The target was a DUF3768 domain-containing protein from Alphaproteobacteria.

Target sequence: MDMTDHTNDSPMPKAQSERIRDLNDRFRRFELSGTHVATPSIINMGPQAVRDIMLAVASFDDFTADNDPYGEHDFGDITYNDQRIFWKIDYYNRDMSAGSEDPANPQLTTRVMTVFLASEY

Starting nanobody, numbered sequentially along the chain: EVQLLESGGGEVQPGGSLRLSCAASGFTGSFDIMSWYRQAPGKQREWVSTISSSGSTYYAESVKGRFTISRDNAKNTLYLQMSSLRAEDTAVYYCAALNLDIDEDYGYEIVAKVYWGQGTLVTVKP

Predicted complex (target, then binder):
Amino acid sequence: MDMTDHTNDSPMPKAQSERIRDLNDRFRRFELSGTHVATPSIINMGPQAVRDIMLAVASFDDFTADNDPYGEHDFGDITYNDQRIFWKIDYYNRDMSAGSEDPANPQLTTRVMTVFLASEY
Amino acid sequence: EVQLLESGGGEVQPGGSLRLSCAASGFTGSFDIMSWYRQAPGKQREWVSTISSSGSTYYAESVKGRFTISRDNAKNTLYLQMSSLRAEDTAVYYCAALNLDIDEDYGYEIVAKVYWGQGTLVTVKP
Repeated sequence: MDMTDHTNDSPMPKAQSERIRDLNDRFRRFELSGTHVATPSIINMGPQAVRDIMLAVASFDDFTADNDPYGEHDFGDITYNDQRIFWKIDYYNRDMSAGSEDPANPQLTTRVMTVFLASEY
Repeated sequence: EVQLLESGGGEVQPGGSLRLSCAASGFTGSFDIMSWYRQAPGKQREWVSTISSSGSTYYAESVKGRFTISRDNAKNTLYLQMSSLRAEDTAVYYCAALNLDIDEDYGYEIVAKVYWGQGTLVTVKP
């Protein structure tokens, strides 16, 4: 490790938060393996509502510095039929016994997305 | 067996237009979601646009205002009208279709059965 080097002017690899963001975006779109769940309150809205909500989550792009300060795209909210709905992505290790040691590494990580009413937060 | 076949790719000048089609066969009914993706040489596949069975449409920021997605459920066909094409739109364009299902045995897990086409090449000349 070079603690005195001014290497900040050199090209750097993609930041860990950017790598996590890319994985989360692909995961929301069902492009990566992992678990997508909805609470009973969401399920009880009916199968078409669930499909519409999951599509809105997959296509969500309203990230701001206030709601996504680390740029990971791991949380958001949508409105469906005048109901405010949250979604979040949590990172577990592969055996689901603890949090992931490296969410930027899909070989070490199981992603779980949960969709729920804002009132259930 | 479900198959998706894209067509309509080709070479076009900057500012030009193309219309892509994706015909589905081997499936009865409607897909919940149909989407276009693209992959430029040396890059990861990226999402372009999505249309639901109810007709709601969504677009990547890079294509908003230039691309229009539509579907014909009677023909099981997805379309992408591309206009104001730029060099950065050069890619292989893939059709994807998916059905979502709720697996009540696993705590209401949402699962997707995803089908992919073979791709059609769009080249926007420099």

All structures and binding changes described here were computational predictions, not laboratory measurements.

## Variant 1: position 110

The first variant put tryptophan in place of Ile110, a binder CDR3 residue that lay against target Phe30, His36 and Met54 and paired its backbone with that of His36. Introduced into the starting template, the mutation produced a large predicted loss in binding and was dropped. No reliable complex emerged, probably because the indole was too bulky for this site.

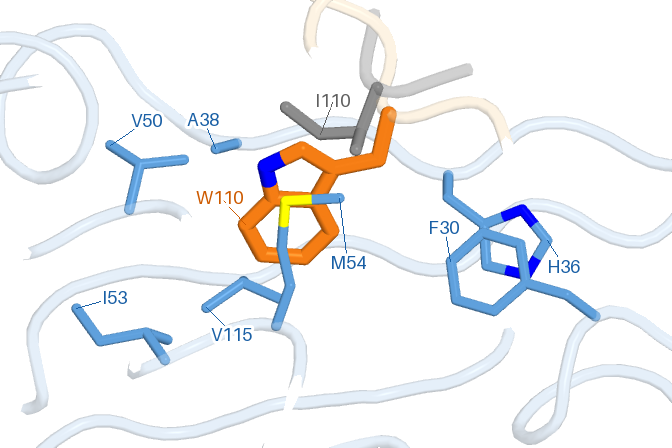
Tryptophan (orange) in place of binder Ile110 (gray), with target residues including Phe30, His36 and Met54 in blue. Dashes in these pictures mark polar contacts in a single prediction; some don't hold up in repeat predictions, and the text doesn't count them.

## Variant 2: positions 58, 108 and 114

The binder received isoleucine in place of Tyr58, serine in place of Tyr108 and methionine in place of Val114. Tyr58 had rested on target Leu55 and Ser59, Tyr108 had met target Ile43 and the Ala38 backbone, and Val114 had grazed target Phe30. Our model suggested that recognition was essentially unaffected, and the template was kept.

Ile58 held the same partners and Ser108 preserved the backbone pairing, so neither ring seemed essential. Ser108 also added a hydrogen bond to target Ala38, while binder Lys64 lost its salt bridge to target Asp61, so gains and losses may have cancelled.

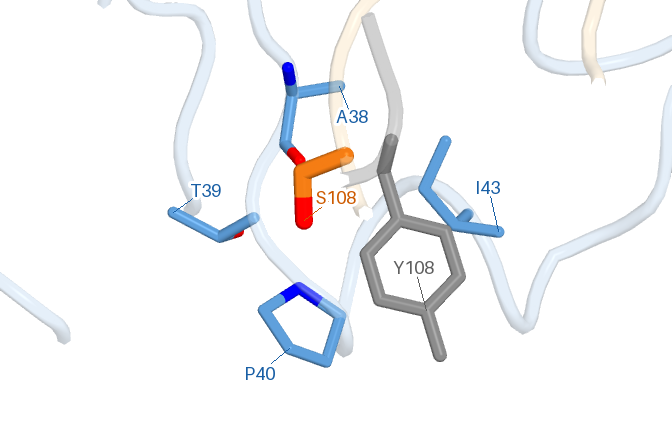
Serine in place of binder Tyr108, beside target Ala38, Pro40 and Ile43.

## Variant 3: position 100

Glutamine went in place of binder Leu100, which sat among target Phe30, Arg51 and Met54. The predicted binder was likely far looser than the template and was set aside. It could not be placed with confidence, plausibly because a polar amide was costly to bury in this greasy patch.

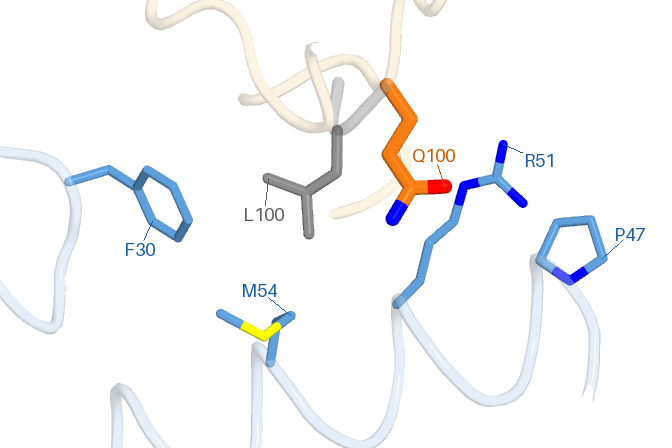
Glutamine in place of binder Leu100, overlaid on the earlier pose with target Phe30, Arg51 and Met54.

## Variant 4: positions 52, 109 and 114

This binder combined lysine in place of Ser52, alanine in place of Glu109 and isoleucine in place of Val114. Glu109 had leaned on target Thr35, while Ser52 and Val114 had brushed target Leu55 and Phe30, respectively. The set was expected to weaken binding greatly and was discarded. Without a dependable structure, no single mutation could be blamed.

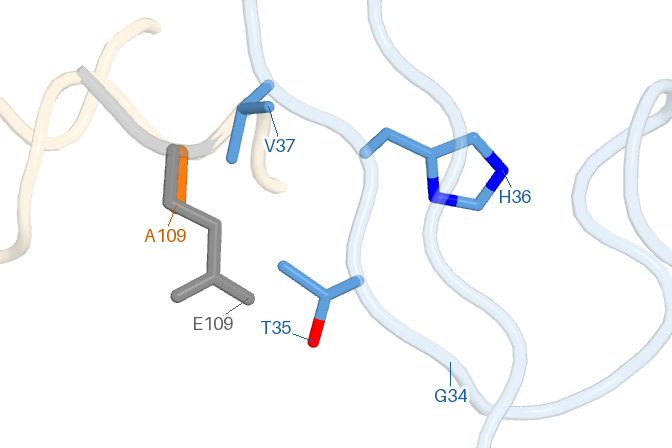
Alanine in place of binder Glu109, beside target Thr35, His36 and Val37.

## Variant 5: positions 52, 58 and 109

Next came threonine in place of binder Ser52, lysine in place of Tyr58 and serine in place of Glu109. The first two had faced target Leu55, and the third target Thr35. In the template, they produced no net change in predicted binding and were not retained.

Thr52 settled against target Leu55 and Lys58 formed a salt bridge with target Asp61, but Ser109 gave up the Thr35 contact and binder Leu100 left target Arg51, perhaps an even trade.

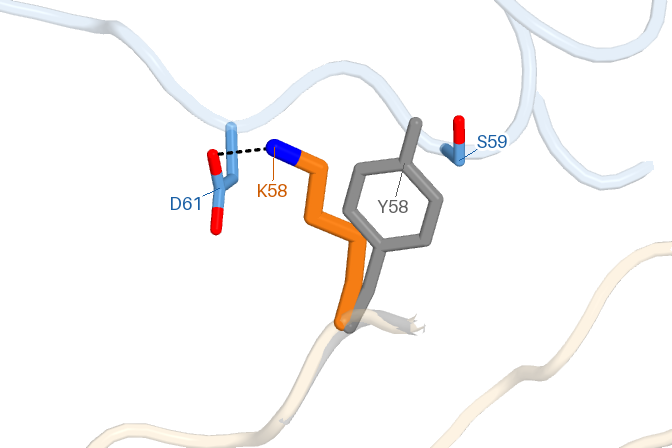
Lysine in place of binder Tyr58 near target Ser59 and Asp61, with the old binder overlaid on the new pose.

## Variant 6: position 32

Leucine went in place of Asp32, the binder's CDR1 salt-bridge partner for target Arg51. Our model suggested that this severely hindered recognition, so aspartate stayed. No convincing arrangement was found, presumably because leucine, though similar in shape, offered the arginine no countercharge.

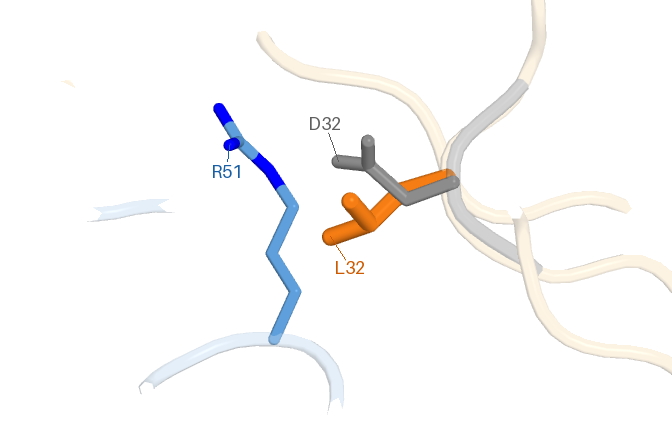
Leucine in place of binder Asp32, overlaid on the earlier pose beside target Arg51.

## Variant 7: positions 54, 108 and 110

The binder took asparagine in place of Ser54, which had skimmed target Asp52, and leucine in place of both Tyr108 and Ile110, which had paired with the target strand at Ala38 and His36. It was modelled as much looser than the template and abandoned. Its position on the target was uncertain. Losing the strand-favoring, beta-branched Ile110 may have mattered, but that mutation was not isolated.

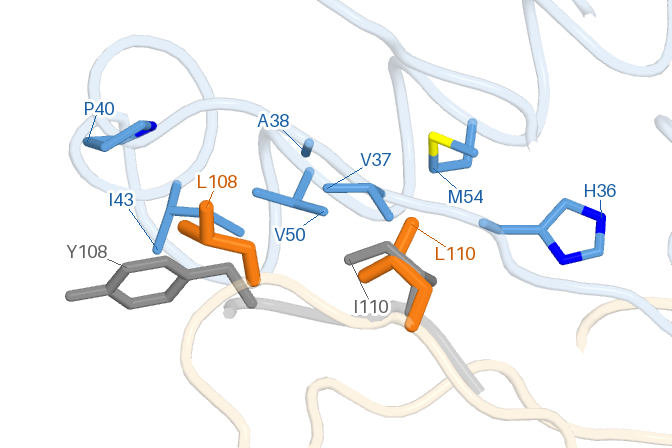
Leucines in place of binder Tyr108 and Ile110, near target His36, Ala38, Ile43 and Met54.

## Variant 8: positions 33, 109 and 110

Here valine stood in place of binder Ile33, serine in place of Glu109 and tyrosine in place of Ile110. The originals had touched target Leu55, Thr35 and the patch around Met54, respectively. The combination was expected to weaken binding sharply and was rejected. It gave no trustworthy complex. Since Ser109 had been tolerated earlier and Trp110 had not, the large ring at 110 was the likeliest suspect.

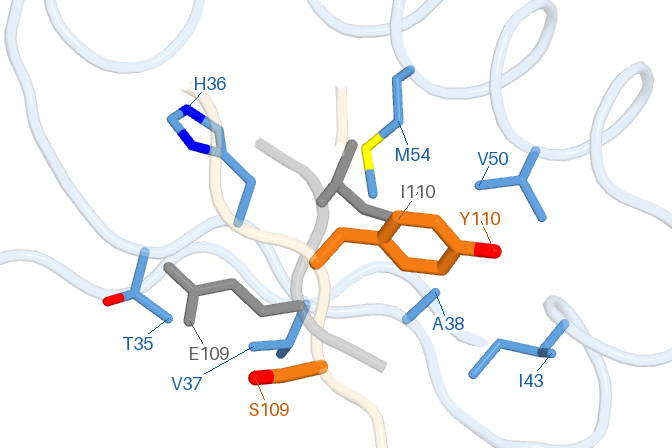
Tyrosine in place of binder Ile110 and serine in place of Glu109, near target Thr35, His36 and Met54.

## Variant 9: positions 32, 50 and 52

This variant had glutamate in place of binder Asp32, the partner of target Arg51, with isoleucine in place of Thr50 and aspartate in place of Ser52, both beside target Leu55. Together they produced a large computed loss in binding, and the template stood. No binding mode was resolved. A longer acid at 32, crowding at 50 or charge beside the leucine could each have contributed.

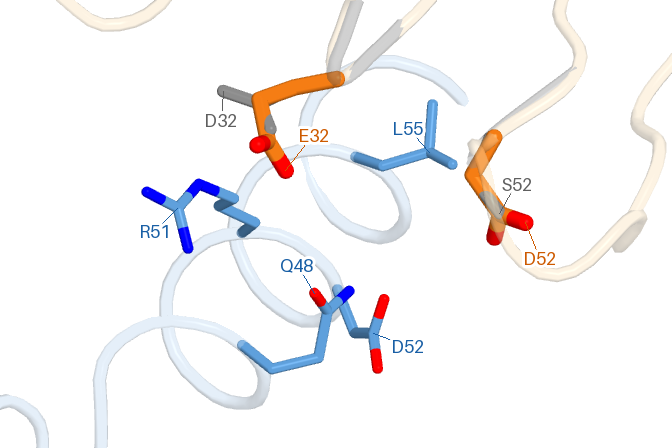
Glutamate in place of binder Asp32 and aspartate in place of Ser52, overlaid on the earlier pose near target Arg51, Asp52 and Leu55.

## Variant 10: positions 109, 111 and 114

The binder's CDR3 received arginine in place of Glu109, asparagine in place of Val111 and lysine in place of Val114. Glu109 had lain on target Thr35, Val111 had lacked a steady partner, and Val114 had just reached target Phe30. Our model suggested that the trio enhanced recognition, and it became the template.

Arg109 still lay on Thr35, Asn111 remained free, and Lys114 lightly touched target Arg29, Phe30 and Glu31. Added positive charge near Glu31 might have helped, but the contacts did not clearly explain the gain.

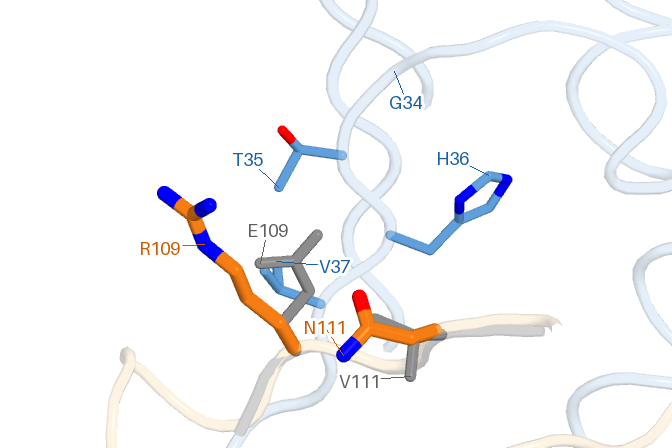
Arginine in place of binder Glu109 and asparagine in place of Val111, with target Gly34 through Val37.

## Variant 11: positions 50, 52 and 108

Valine went in place of binder Thr50, arginine in place of Ser52 and tryptophan in place of Tyr108. In this template the first two only grazed target Leu55, while Tyr108 covered target Pro40 and Ile43. The predicted binder was likely looser and was not kept.

Arg52 gained contact with Leu55, but Trp108 held only its backbone bond to target Ala38, and binder Ile110 slipped off target Phe30. Poorer hydrophobic packing was a possible cause.

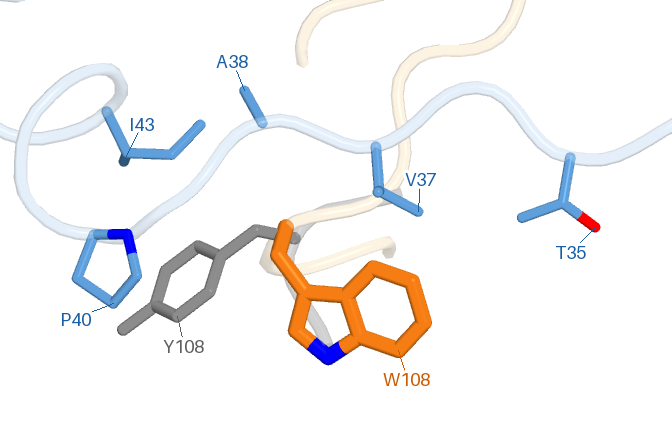
Tryptophan in place of binder Tyr108, near target Ala38, Pro40 and Ile43.

## Variant 12: position 109

Histidine was tried in place of binder Arg109, which rested on target Thr35. It was expected to weaken binding, so arginine remained. His109 shifted to target Val37, and a new contact between binder Glu104 and target Ile43 apparently did not compensate. A long, positively charged side chain seemed to suit this strand better.

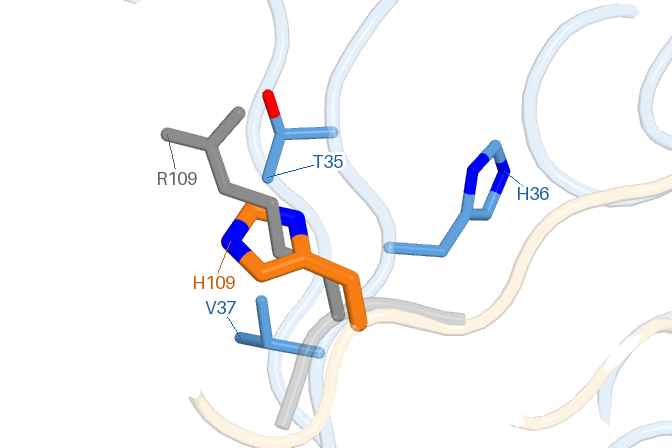
Histidine in place of binder Arg109, beside target Thr35, His36 and Val37.

## Variant 13: position 56

Isoleucine went in place of Ser56, a binder CDR2 residue with no consistent target contact. Introduced into the template, it produced a predicted gain in binding and was carried forward. Ile56 lightly touched target Asp52 and Leu55, perhaps extending the nonpolar cover over that helix, though such faint contacts were only a partial explanation. The gain came even as binder Glu61 approached the like-charged target Asp61.

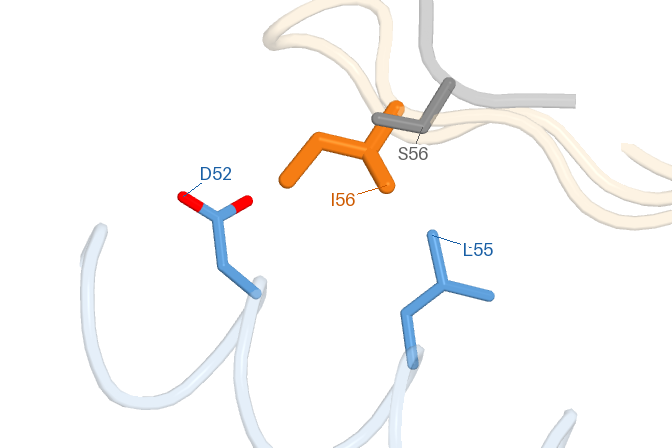
Isoleucine in place of binder Ser56, beside target Asp52 and Leu55.

## Variant 14: positions 56, 109 and 111

This binder carried arginine in place of Ile56, which had brushed target Asp52 and Leu55, plus two reversions: glutamate in place of Arg109, on target Thr35, and valine in place of the unengaged Asn111. Our model suggested that these hindered recognition, and none was adopted. Arg56 found no stable partner, while the other contacts were unchanged. Undoing parts of both earlier gains probably accounted for the loss.

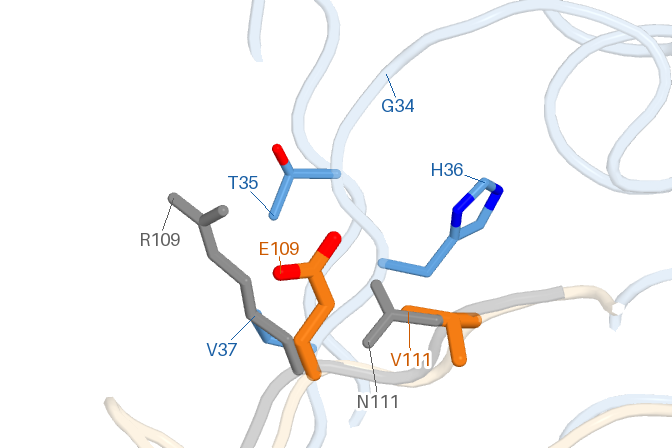
Glutamate in place of binder Arg109 and valine in place of Asn111, with target Gly34 through Val37.

## Variant 15: position 109

Glycine in place of binder Arg109 removed the side chain lying on target Thr35. The binder was predicted to be looser than the template, which kept its arginine. Gly109 only skimmed target His36 and Val37. Lost packing, lost charge and a more flexible backbone may all have played a part.

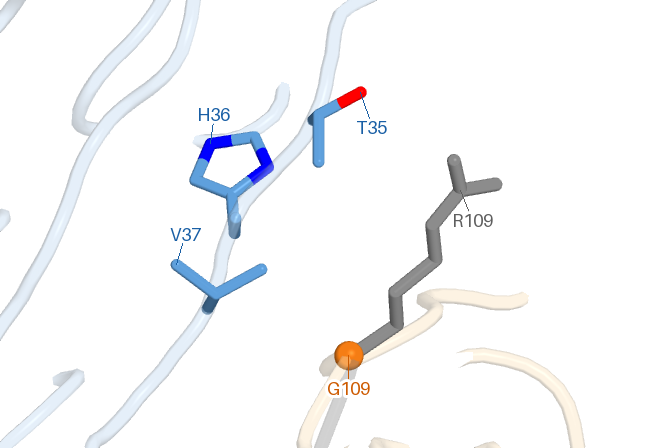
Glycine in place of binder Arg109, beside target Thr35, His36 and Val37.

## Variant 16: position 32

Valine went in place of binder Asp32, which was ion-paired with target Arg51. The mutation was expected to weaken binding greatly and was dropped. Val32 still touched the arginine but could form no salt bridge. Taken with the leucine result, this argued that the charge mattered more than contact alone.

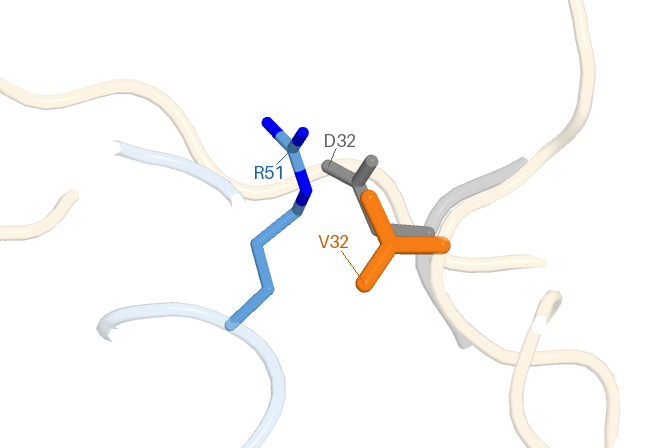
Valine in place of binder Asp32, beside target Arg51.

## Variant 17: position 53

Aspartate was put in place of binder Ser53, which had made glancing contact with target Gln48. Added to the template, it produced a gain in computed binding and was retained. Asp53 hydrogen-bonded to Gln48 and formed a salt bridge with target Arg51. Another carboxylate probably complemented that arginine more fully than binder Asp32 did alone.

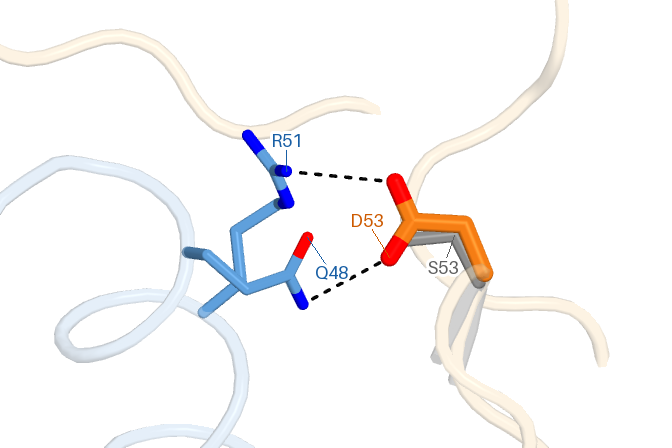
Aspartate in place of binder Ser53, beside target Gln48 and Arg51.

## Variant 18: position 53

Glutamine then went in place of binder Asp53, the partner of target Gln48 and Arg51. Our model suggested that it strongly hindered recognition, so aspartate stayed. Gln53 scarcely reached Gln48 and made no salt bridge. Binder Ser54 and Ile56 also lost hold of target Asp52, and binder Tyr58 of target Ala56, suggesting that the aspartate helped seat the whole CDR2 loop.

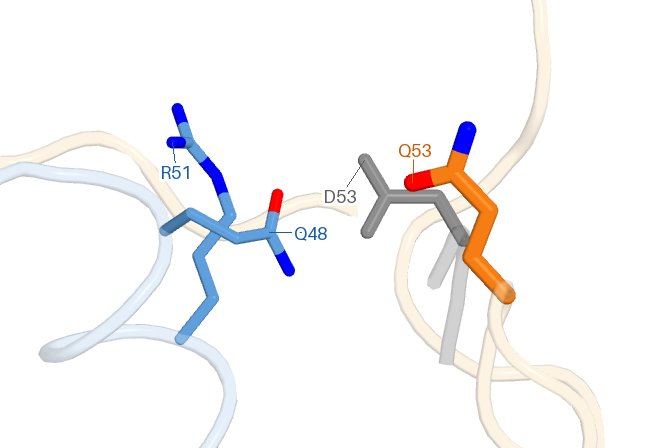
Glutamine in place of binder Asp53, beside target Gln48 and Arg51.

## What the predictions favored

The best design was variant 17, which carried Asp53, Ile56, Arg109, Asn111 and Lys114. It had a confidently modelled interface and was predicted to bind far better than the starting nanobody.

Final sequence: EVQLLESGGGEVQPGGSLRLSCAASGFTGSFDIMSWYRQAPGKQREWVSTISDSGITYYAESVKGRFTISRDNAKNTLYLQMSSLRAEDTAVYYCAALNLDIDEDYGYRINAKKYWGQGTLVTVKP

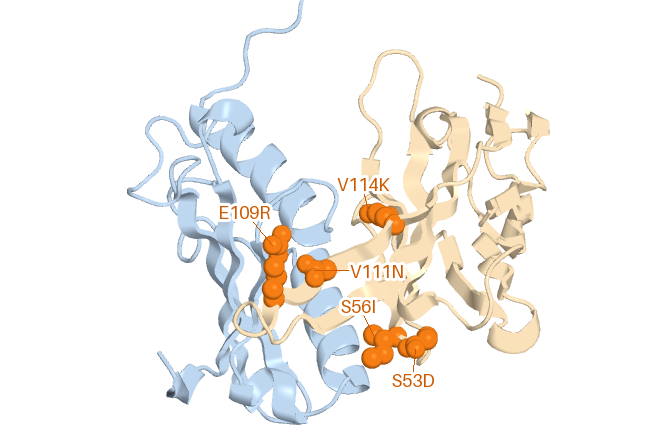
The final complex, with the target pale blue, the binder pale orange and the side chains that differ from the start as orange spheres.

The predictions favored a binder with aliphatic Leu100 and Ile110 against target Phe30 and Met54, and with the backbones of residues 108 and 110 paired to target Ala38 and His36. Between those two residues, arginine was preferred at 109, where in the final model it lay on target Thr35 and bonded to the Gly34 backbone.

Along the target helix, they favored short acids at binder positions 32 and 53 around target Arg51, and isoleucine at 56 near target Asp52 and Leu55. The binder's tyrosines at 58 and 108 appeared more negotiable.

The clearest things to avoid in the binder, by these predictions, were a neutral residue at 32 or 53, a polar amide at 100, a bulky aromatic at 110, and histidine or glycine at 109.